# Shaping a minibinder against a C10-like protein

The target is a C10-like protein from Protostomia, possibly a single domain of it: MAAVLEDKEFTAEKAKVILEEILAAFNLPDNINRLDEARDNAGNDMLKHMQLVFPVATQIEIEVIQNYGFPSNGEGLIQFAQMVRTLEQNHQEIERLNAELRTYFIPPMVPPSPPQNSSG

The starting design is a 65-residue minibinder: SSEEEREYYRRKPDEDIRRLREYIEEYERKSKRNSEKAREKIRLLRLFLEILKDYLREFMEELAQ

The predicted pose of the binder on its target:
Amino acid sequence: MAAVLEDKEFTAEKAKVILEEILAAFNLPDNINRLDEARDNAGNDMLKHMQLVFPVATQIEIEVIQNYGFPSNGEGLIQFAQMVRTLEQNHQEIERLNAELRTYFIPPMVPPSPPQNSSG
Amino acid sequence: SSEEEREYYRRKPDEDIRRLREYIEEYERKSKRNSEKAREKIRLLRLFLEILKDYLREFMEELAQ
């Protein structure tokens, strides 16, 4: 019975505002420091990003979305993520914002090192 | 060669997804299923896996276009 769910009109406009606030929250000094420390510890390892970076990022997200009536726990984050995933199918701006958000969790794709020649 | 690059980009996403899925399954086996804290964490870990799949699908589609 959250206020956002009471509206039943979780619109692309509301999702845009919330996504922009999450991105802004990631750029607050305390949060930049926490995210950067986690990224340094995780390196380019996808499993370590799931274990070290994702919990920091989700905690920040929960602190933002709870102001919009979502539960202040993982269930609230899952509800929000599901609503955004539905909206991005038909709204390119939501898709773009959500894709930008993913870059805070997922390390950039690093091309493999070229095969080393063994001609020596 | 571009063929070797294409094969790498096909295999790497599958390997990352497989490693994460295996970790989540092992975490689920080791955790008590009646724990609400463990159930919530498993759902969050699966959310990360879905985020990764979306990221990789979009990335691979852009490369294939």

The site is mostly helical. The binder's first helix lies against target Met46, Leu47 and Met50. Its second helix runs from target Gly74 and Ile78, across Phe54, Phe105 and Ile106, to the loop residue Met109. Target Arg85 and Arg102 add positive charge beside this largely nonpolar surface.

All structures and binding effects here are computed estimates that only experiments could confirm. Every mutation is in the binder, and each mutant is built on and compared with the baseline, the best design so far.

## 1. Leu44 and Leu47

Should the binder carry Leu44 to Ser and Leu47 to Thr, its predicted affinity falls sharply. In the baseline, binder Leu44 rests on target Gly74 and Ile78, and binder Leu47 on target Phe54, Leu77 and Ala81. The mutant cannot be placed reliably, probably because small polar side chains cover this nonpolar patch poorly. Both leucines stay.

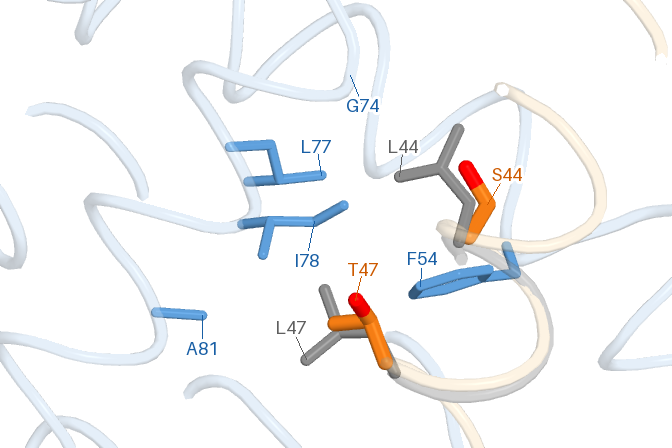
Leu44 to Ser and Leu47 to Thr, overlaid on the baseline pose near target Phe54, Ile78 and Ala81, with old side chains gray, new ones orange and target residues blue. In every panel, a dashed line is a polar contact in that particular model; the text counts only contacts that most of the models share.

## 2. Arg19 and Asp54

With Arg19 to Gln and Asp54 to Arg, the modelled interaction loses strength against the baseline. Binder position 19 gives up its salt bridge to target Asp45. Binder Asp54 pairs with target Arg85 and Arg102, whereas arginine puts a like charge beside both. A new bridge to target Glu88 apparently fails to compensate, and the mutant is dropped.

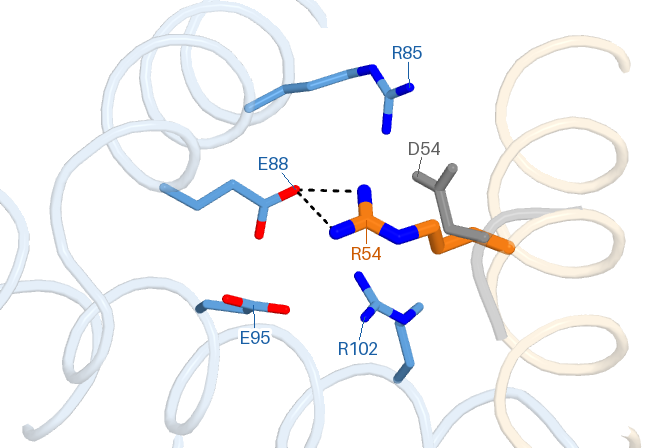
Asp54 to Arg among target Arg85, Glu88 and Arg102.

## 3. Leu52 and Tyr55

The mutant with Leu52 to Met and Tyr55 to Asp seems, by prediction, to bind far less strongly than the baseline. Methionine keeps leucine's contacts with target Met46 and Ile106. Aspartate gains a salt bridge to target Arg102 but loses tyrosine's contact with Ile106, while binder Leu47 parts from target Phe54 and Leu77. Disturbed packing may outweigh the new charge pair, and neither mutation is kept.

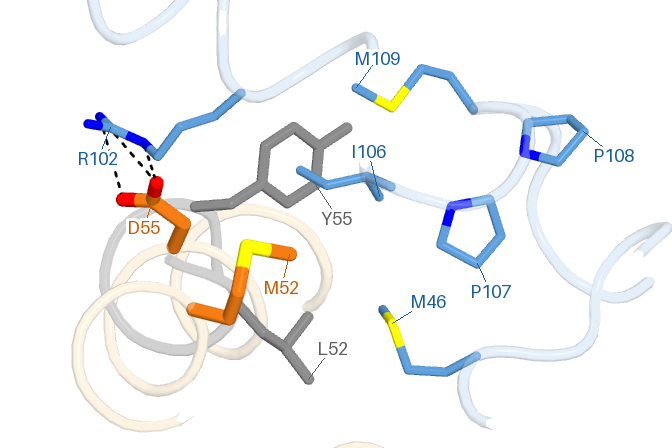
Tyr55 to Asp and Leu52 to Met beside target Met46, Arg102 and Ile106.

## 4. Glu40 and Leu45

The model says that Glu40 to Leu with Leu45 to Gln strengthens the interface. Binder Glu40 hydrogen-bonds to the backbone of target Gly74; leucine forgoes that bond and lies against both Gly74 and Glu75. Removing a negative charge near target Glu75 may help. Binder Gln45 still touches target Met50, and binder Tyr55 now reaches target Thr103. Both mutations enter the baseline, their separate effects unknown.

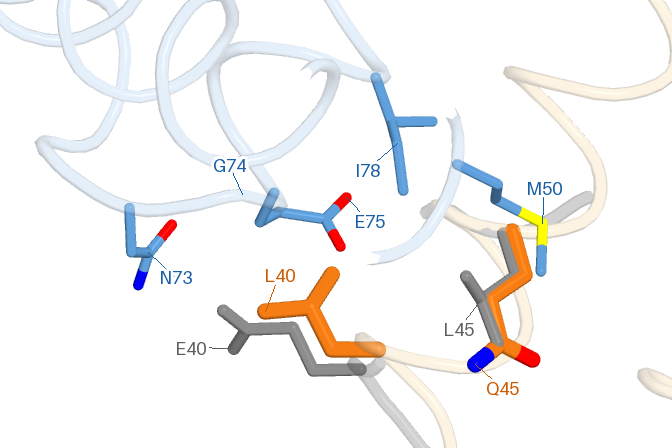
Glu40 to Leu and Leu45 to Gln with target Met50, Gly74 and Glu75.

## 5. Ile24 and Leu40

If the binder takes Ile24 to Phe and Leu40 to Glu, its computed affinity drops steeply. No dependable complex emerges, and the baseline stands. Glutamate merely restores the starting residue beside target Gly74, so suspicion falls more on binder position 24, where a ring may not fit isoleucine's place against target Met50.

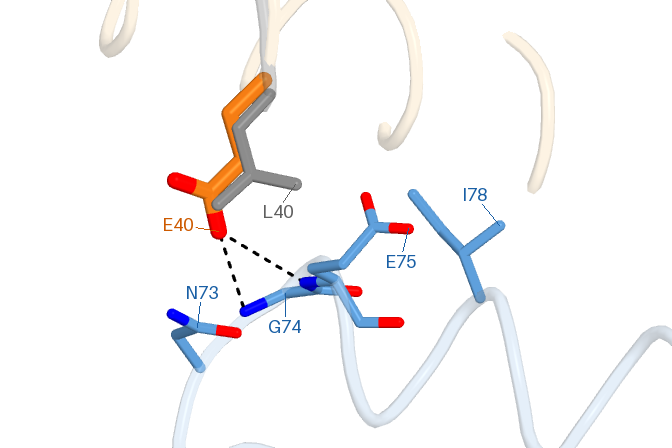
Leu40 to Glu near target Gly74, Glu75 and Ile78.

## 6. Arg43 and Phe48

The predicted interaction of the mutant with Arg43 to Phe and Phe48 to Asp is much weaker than the baseline's. Binder Arg43 normally leans on target Ile78, and binder Phe48 nestles among target Met46, His49, Met50, Phe54 and Ile106. The mutant's placement is uncertain, but burying a carboxylate in that pocket is probably costly. The pair is discarded.

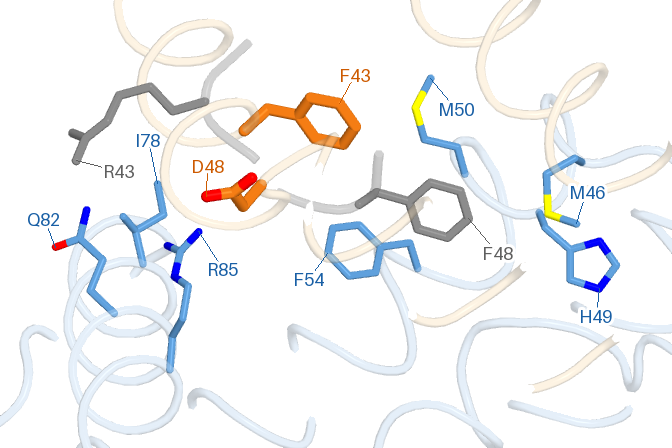
Phe48 to Asp and Arg43 to Phe, overlaid on the baseline pose near target Met50, Phe54 and Ile78.

## 7. Lys12, Leu20, Leu40 and Phe48

Combining Lys12 to Trp, Leu20 to Glu, Leu40 to Ser and Phe48 to Leu appears to weaken modelled binding greatly. No clear binding arrangement is found. Binder Leu20 ordinarily covers target Met46, Leu47 and Met50, so a charge there is a plausible cause, as is losing the Phe48 ring. The effects cannot be separated, and nothing carries forward.

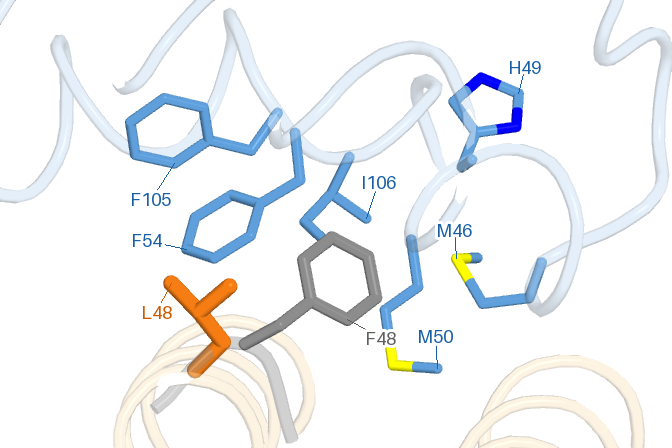
Phe48 to Leu, overlaid on the baseline pose among target Met46, Met50, Phe54 and Ile106.

## 8. Ser2 and Arg43

According to the model, Ser2 to Glu with Arg43 to Val weakens the interface. Binder position 2 has no lasting target contact in either form, and valine touches target Ile78 as arginine does. The contacts do not explain the loss, and the baseline is unchanged.

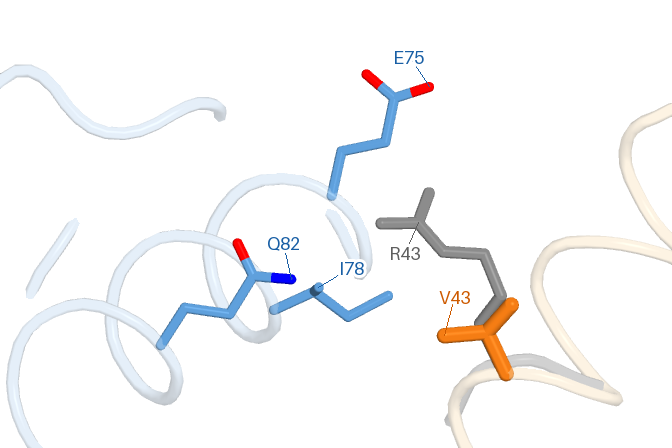
Arg43 to Val beside target Glu75, Ile78 and Gln82.

## 9. Leu20, Arg43, Gln45 and Ile51

Should the binder carry Leu20 to Ala, Arg43 to Lys, Gln45 to Leu and Ile51 to Glu, its expected affinity falls a long way. Alanine keeps target Met50 but no longer reaches Met46 or Leu47. Glutamate trades isoleucine's packing against target Phe54, Arg102, Phe105 and Ile106 for a salt bridge to Arg102. Lysine stays on target Ile78, and the new leucine meets target Phe54 in place of Met50. Lost nonpolar contact at binder positions 20 and 51 is the likeliest cause, and the mutant is set aside.

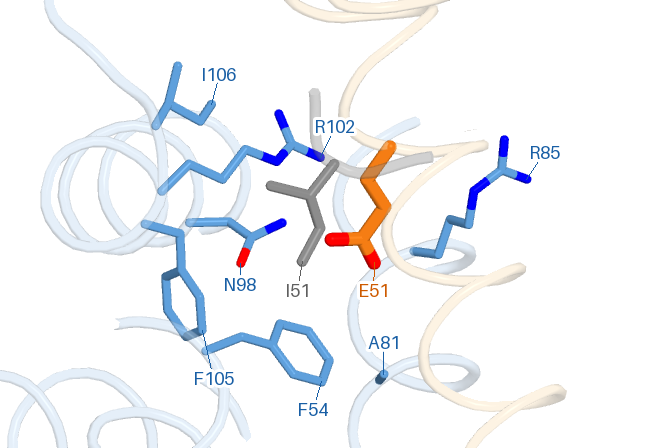
Ile51 to Glu among target Phe54, Arg102, Phe105 and Ile106.

## 10. Arg19 and Tyr55

With Arg19 to Gly and Tyr55 to His, the computed interaction keeps roughly the baseline's strength. The salt bridge to target Asp45 disappears, and histidine holds target Ile106 while releasing Arg102, Thr103 and Met109. Those contacts may be dispensable, or offset by a new hydrogen bond from binder Tyr8 to the backbone of target Val110. The baseline is retained.

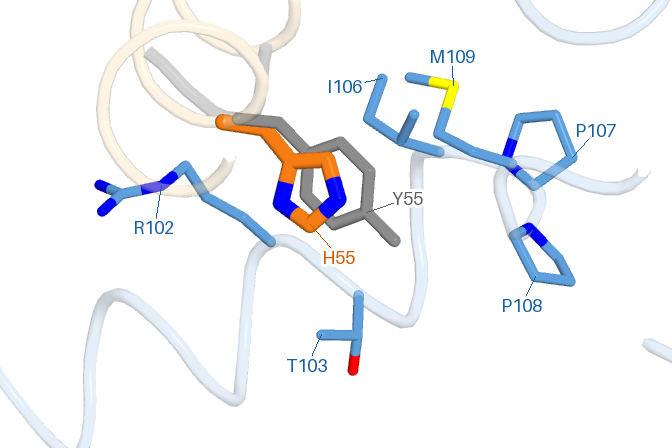
Tyr55 to His near target Arg102, Thr103, Ile106 and Met109.

## 11. Leu20 and Ile24

It seems from the model that the mutant with Leu20 to Gln and Ile24 to Phe binds far less strongly. Both original side chains touch target Met50, and without them no trustworthy pose is found. Added polarity and added bulk could each spoil this patch, so neither mutation is singled out, and neither is kept.

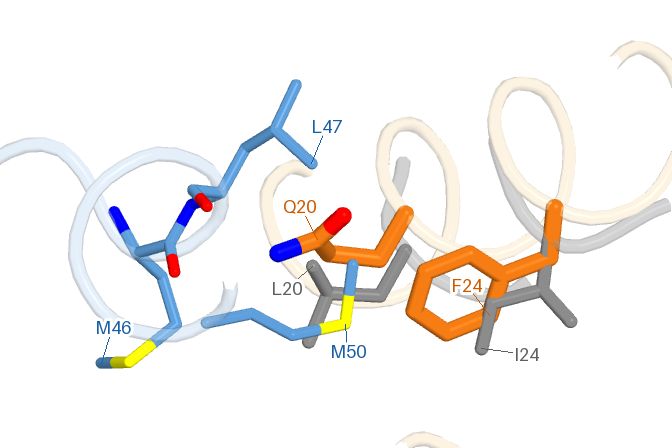
Leu20 to Gln and Ile24 to Phe, overlaid on the baseline pose beside target Met46, Leu47 and Met50.

## 12. Leu20 and Leu63

The model says that Leu20 to Ser with Leu63 to Val greatly weakens the interface. Serine only grazes target Met46, Leu47 and Met50, which leucine covers. Binder position 63 has no regular partner on the target before or after, which points to lost packing at position 20. The baseline stays.

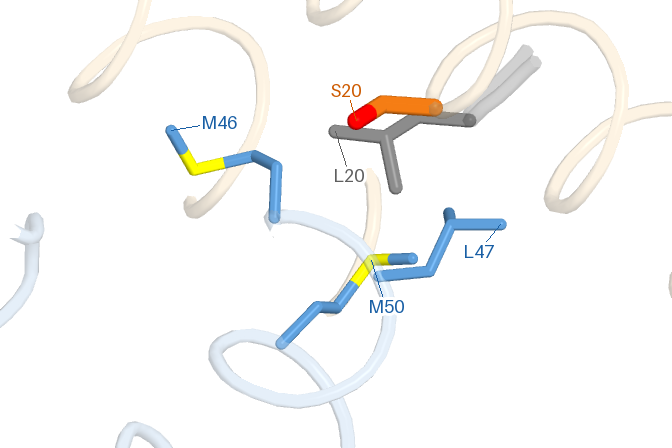
Leu20 to Ser facing target Met46, Leu47 and Met50.

## 13. Leu40 and Tyr55

If the binder carries Leu40 to Gln and Tyr55 to Trp, its predicted affinity falls. Glutamine lets go of target Gly74 and Glu75. Tryptophan keeps target Ile106 and Met109 but loses Arg102 and Thr103, so a larger ring need not reach more partners. Either loss could matter, and both mutations are dropped.

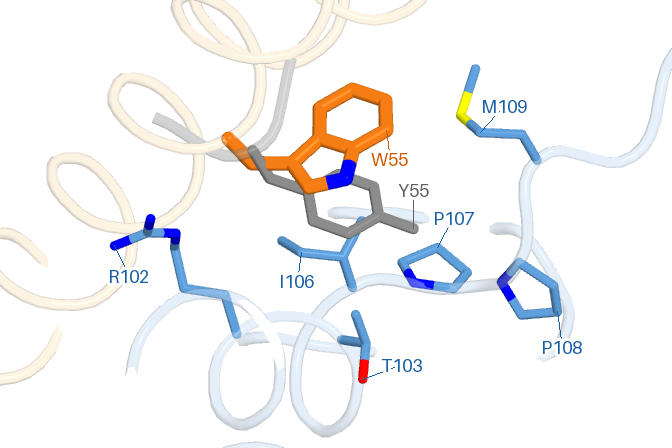
Tyr55 to Trp beside target Arg102, Ile106 and Met109.

## 14. Arg6 and Leu52

The modelled interaction with Arg6 to Leu and Leu52 to Val is about as strong as the baseline's. Valine preserves the contacts with target Met46 and Ile106, suggesting that binder position 52 does not need leucine's length. Binder Leu6 picks up target Pro112, while binder Tyr55 loses target Thr103. With no net gain, the mutant is not adopted.

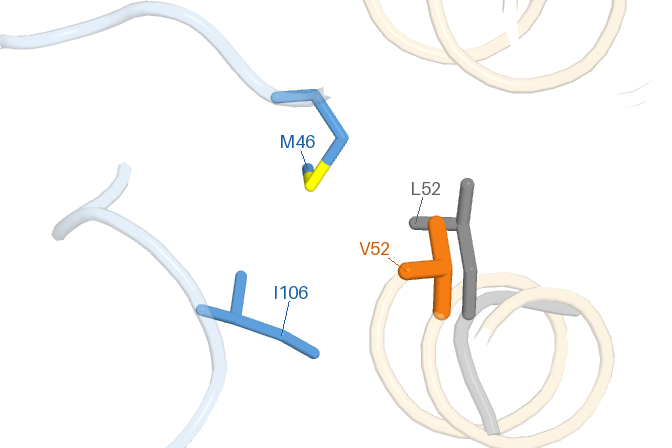
Leu52 to Val with target Met46 and Ile106.

## 15. Asp16 and Arg43

The mutant with Asp16 to Gly and Arg43 to Tyr looks far weaker than the baseline in predicted binding. Binder Asp16 ordinarily touches target Met46, and binder Arg43 target Ile78, but the mutant has no convincing pose. Glycine may loosen the first helix, or tyrosine may fit poorly. Neither is retained.

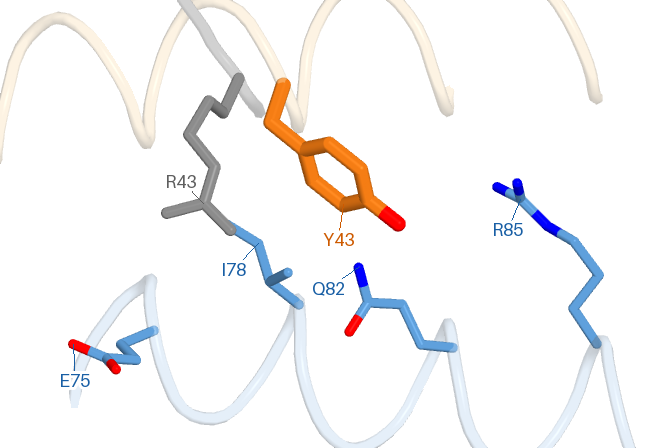
Arg43 to Tyr near target Glu75, Ile78 and Gln82.

## 16. Pro13 and Glu50

In the model, Pro13 to Arg with Glu50 to Met strengthens the interface. Binder Glu50 pairs with target Arg85 in the starting design but has no stable contact in the current baseline; methionine lies along that arginine. Binder position 13 gives up target Met109, which binder Lys12 now touches. The new packing may help, as may removing a proline from a helix. Both mutations join the baseline.

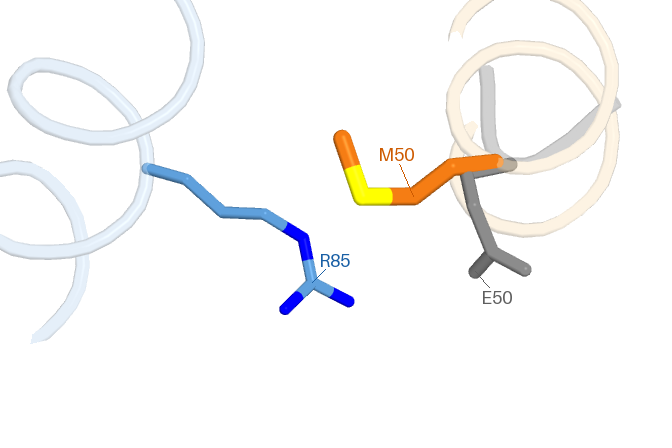
Glu50 to Met beside target Arg85.

## 17. Phe48 and Met50

Should the binder carry Phe48 to Asn and Met50 to Trp, its computed affinity falls sharply. Asparagine keeps target Met50 and Phe54 but loses Met46, His49, Phe105 and Ile106, and neighboring packing also thins. Tryptophan still meets target Arg85, so the underfilled pocket is the likelier cause. The mutant is discarded.

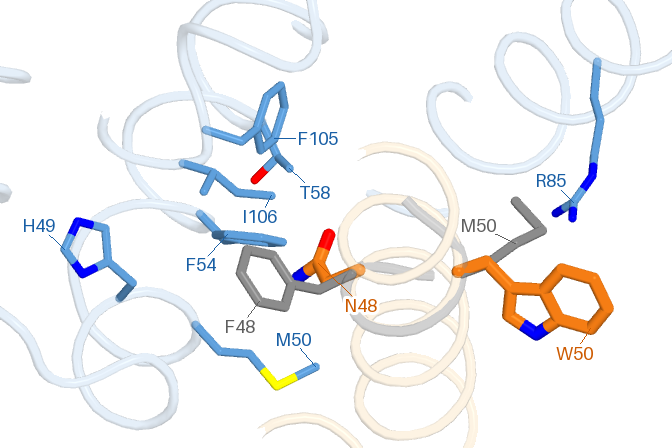
Phe48 to Asn and Met50 to Trp with target Phe54, Arg85, Phe105 and Ile106.

## 18. Asp16 and Ile17

With Asp16 to Ile and Ile17 to Val, the predicted interaction stays near the baseline's strength. Binder position 16 keeps target Met46 and adds Met109, while position 17 remains without a steady partner. Binder Lys12 gains a hydrogen bond to the backbone of target Met109, but binder Tyr8, Leu40 and Tyr55 lose some packing. These shifts may cancel, and the baseline stands.

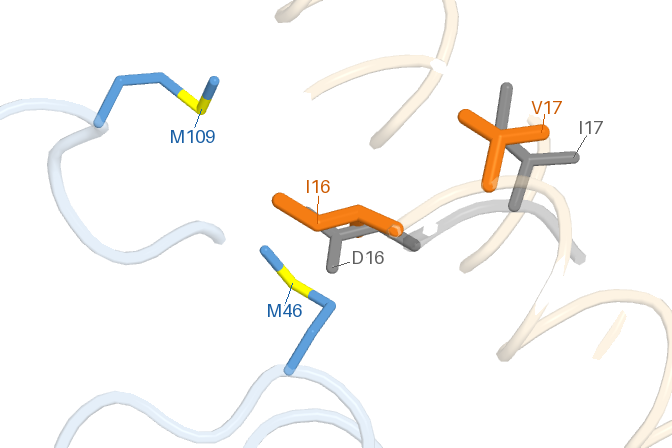
Asp16 to Ile and Ile17 to Val near target Met46 and Met109.

## 19. Arg6, Lys37, Arg46 and Leu52

The mutant with Arg6 to Ile, Lys37 to Glu, Arg46 to Lys and Leu52 to Ala seems, by prediction, to bind more strongly than the baseline. Of these positions, only 52 consistently touches the target. Alanine keeps target Met46 and releases Ile106, while binder Leu56 gains contact with target Met46. A small residue may let the helix settle differently, though the other mutations, which together make the binder more negative, could contribute. All four are kept.

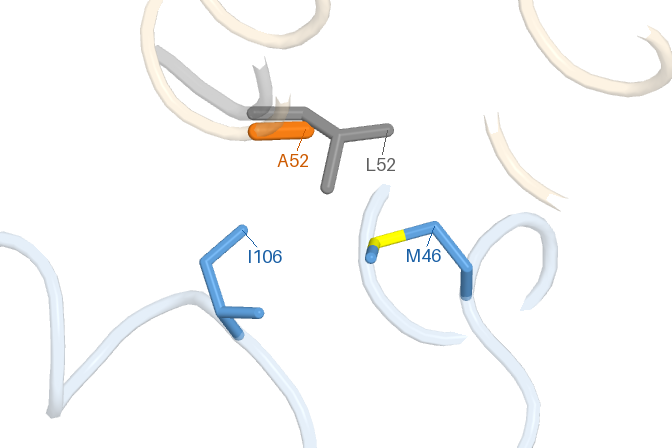
Leu52 to Ala beside target Met46 and Ile106.

## The final design

Mutant 19 is the best design overall, with predicted binding far stronger than that of the start. It combines the mutations from mutants 4, 16 and 19.

Its sequence is: SSEEEIEYYRRKRDEDIRRLREYIEEYERKSKRNSEEARLKIRLQKLFLMIAKDYLREFMEELAQ

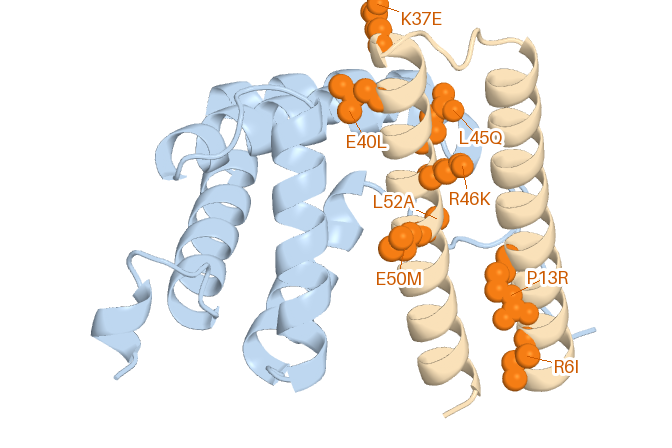
The final complex, with the target pale blue, the binder pale orange and side chains that differ from the start as orange spheres.

## What this target wants

The predictions favor a well-fitted nonpolar core. Binder position 20 wants a leucine-sized side chain over target Met46, Leu47 and Met50. Position 48 wants a phenyl ring in the pocket lined by target Met50, Phe54 and Ile106. Aliphatic residues at binder positions 24, 44, 47 and 51 complete the surface. These assignments are inferences, since every mutant carries several changes.

Around the core, the favored binder has Leu40 by target Gly74, Gln45 by target Met50, Arg43 by target Glu75 and Ile78, and its own Met50 and Asp54 by target Arg85. Binder position 52 can be small, and position 55 accepts histidine as well as tyrosine.

The predictions argue against shrinking core residues or making them polar or charged, and more tentatively against rings at binder positions 24 and 43 or a positive charge at 54. They also disfavor giving up nonpolar packing to gain a salt bridge with target Arg102.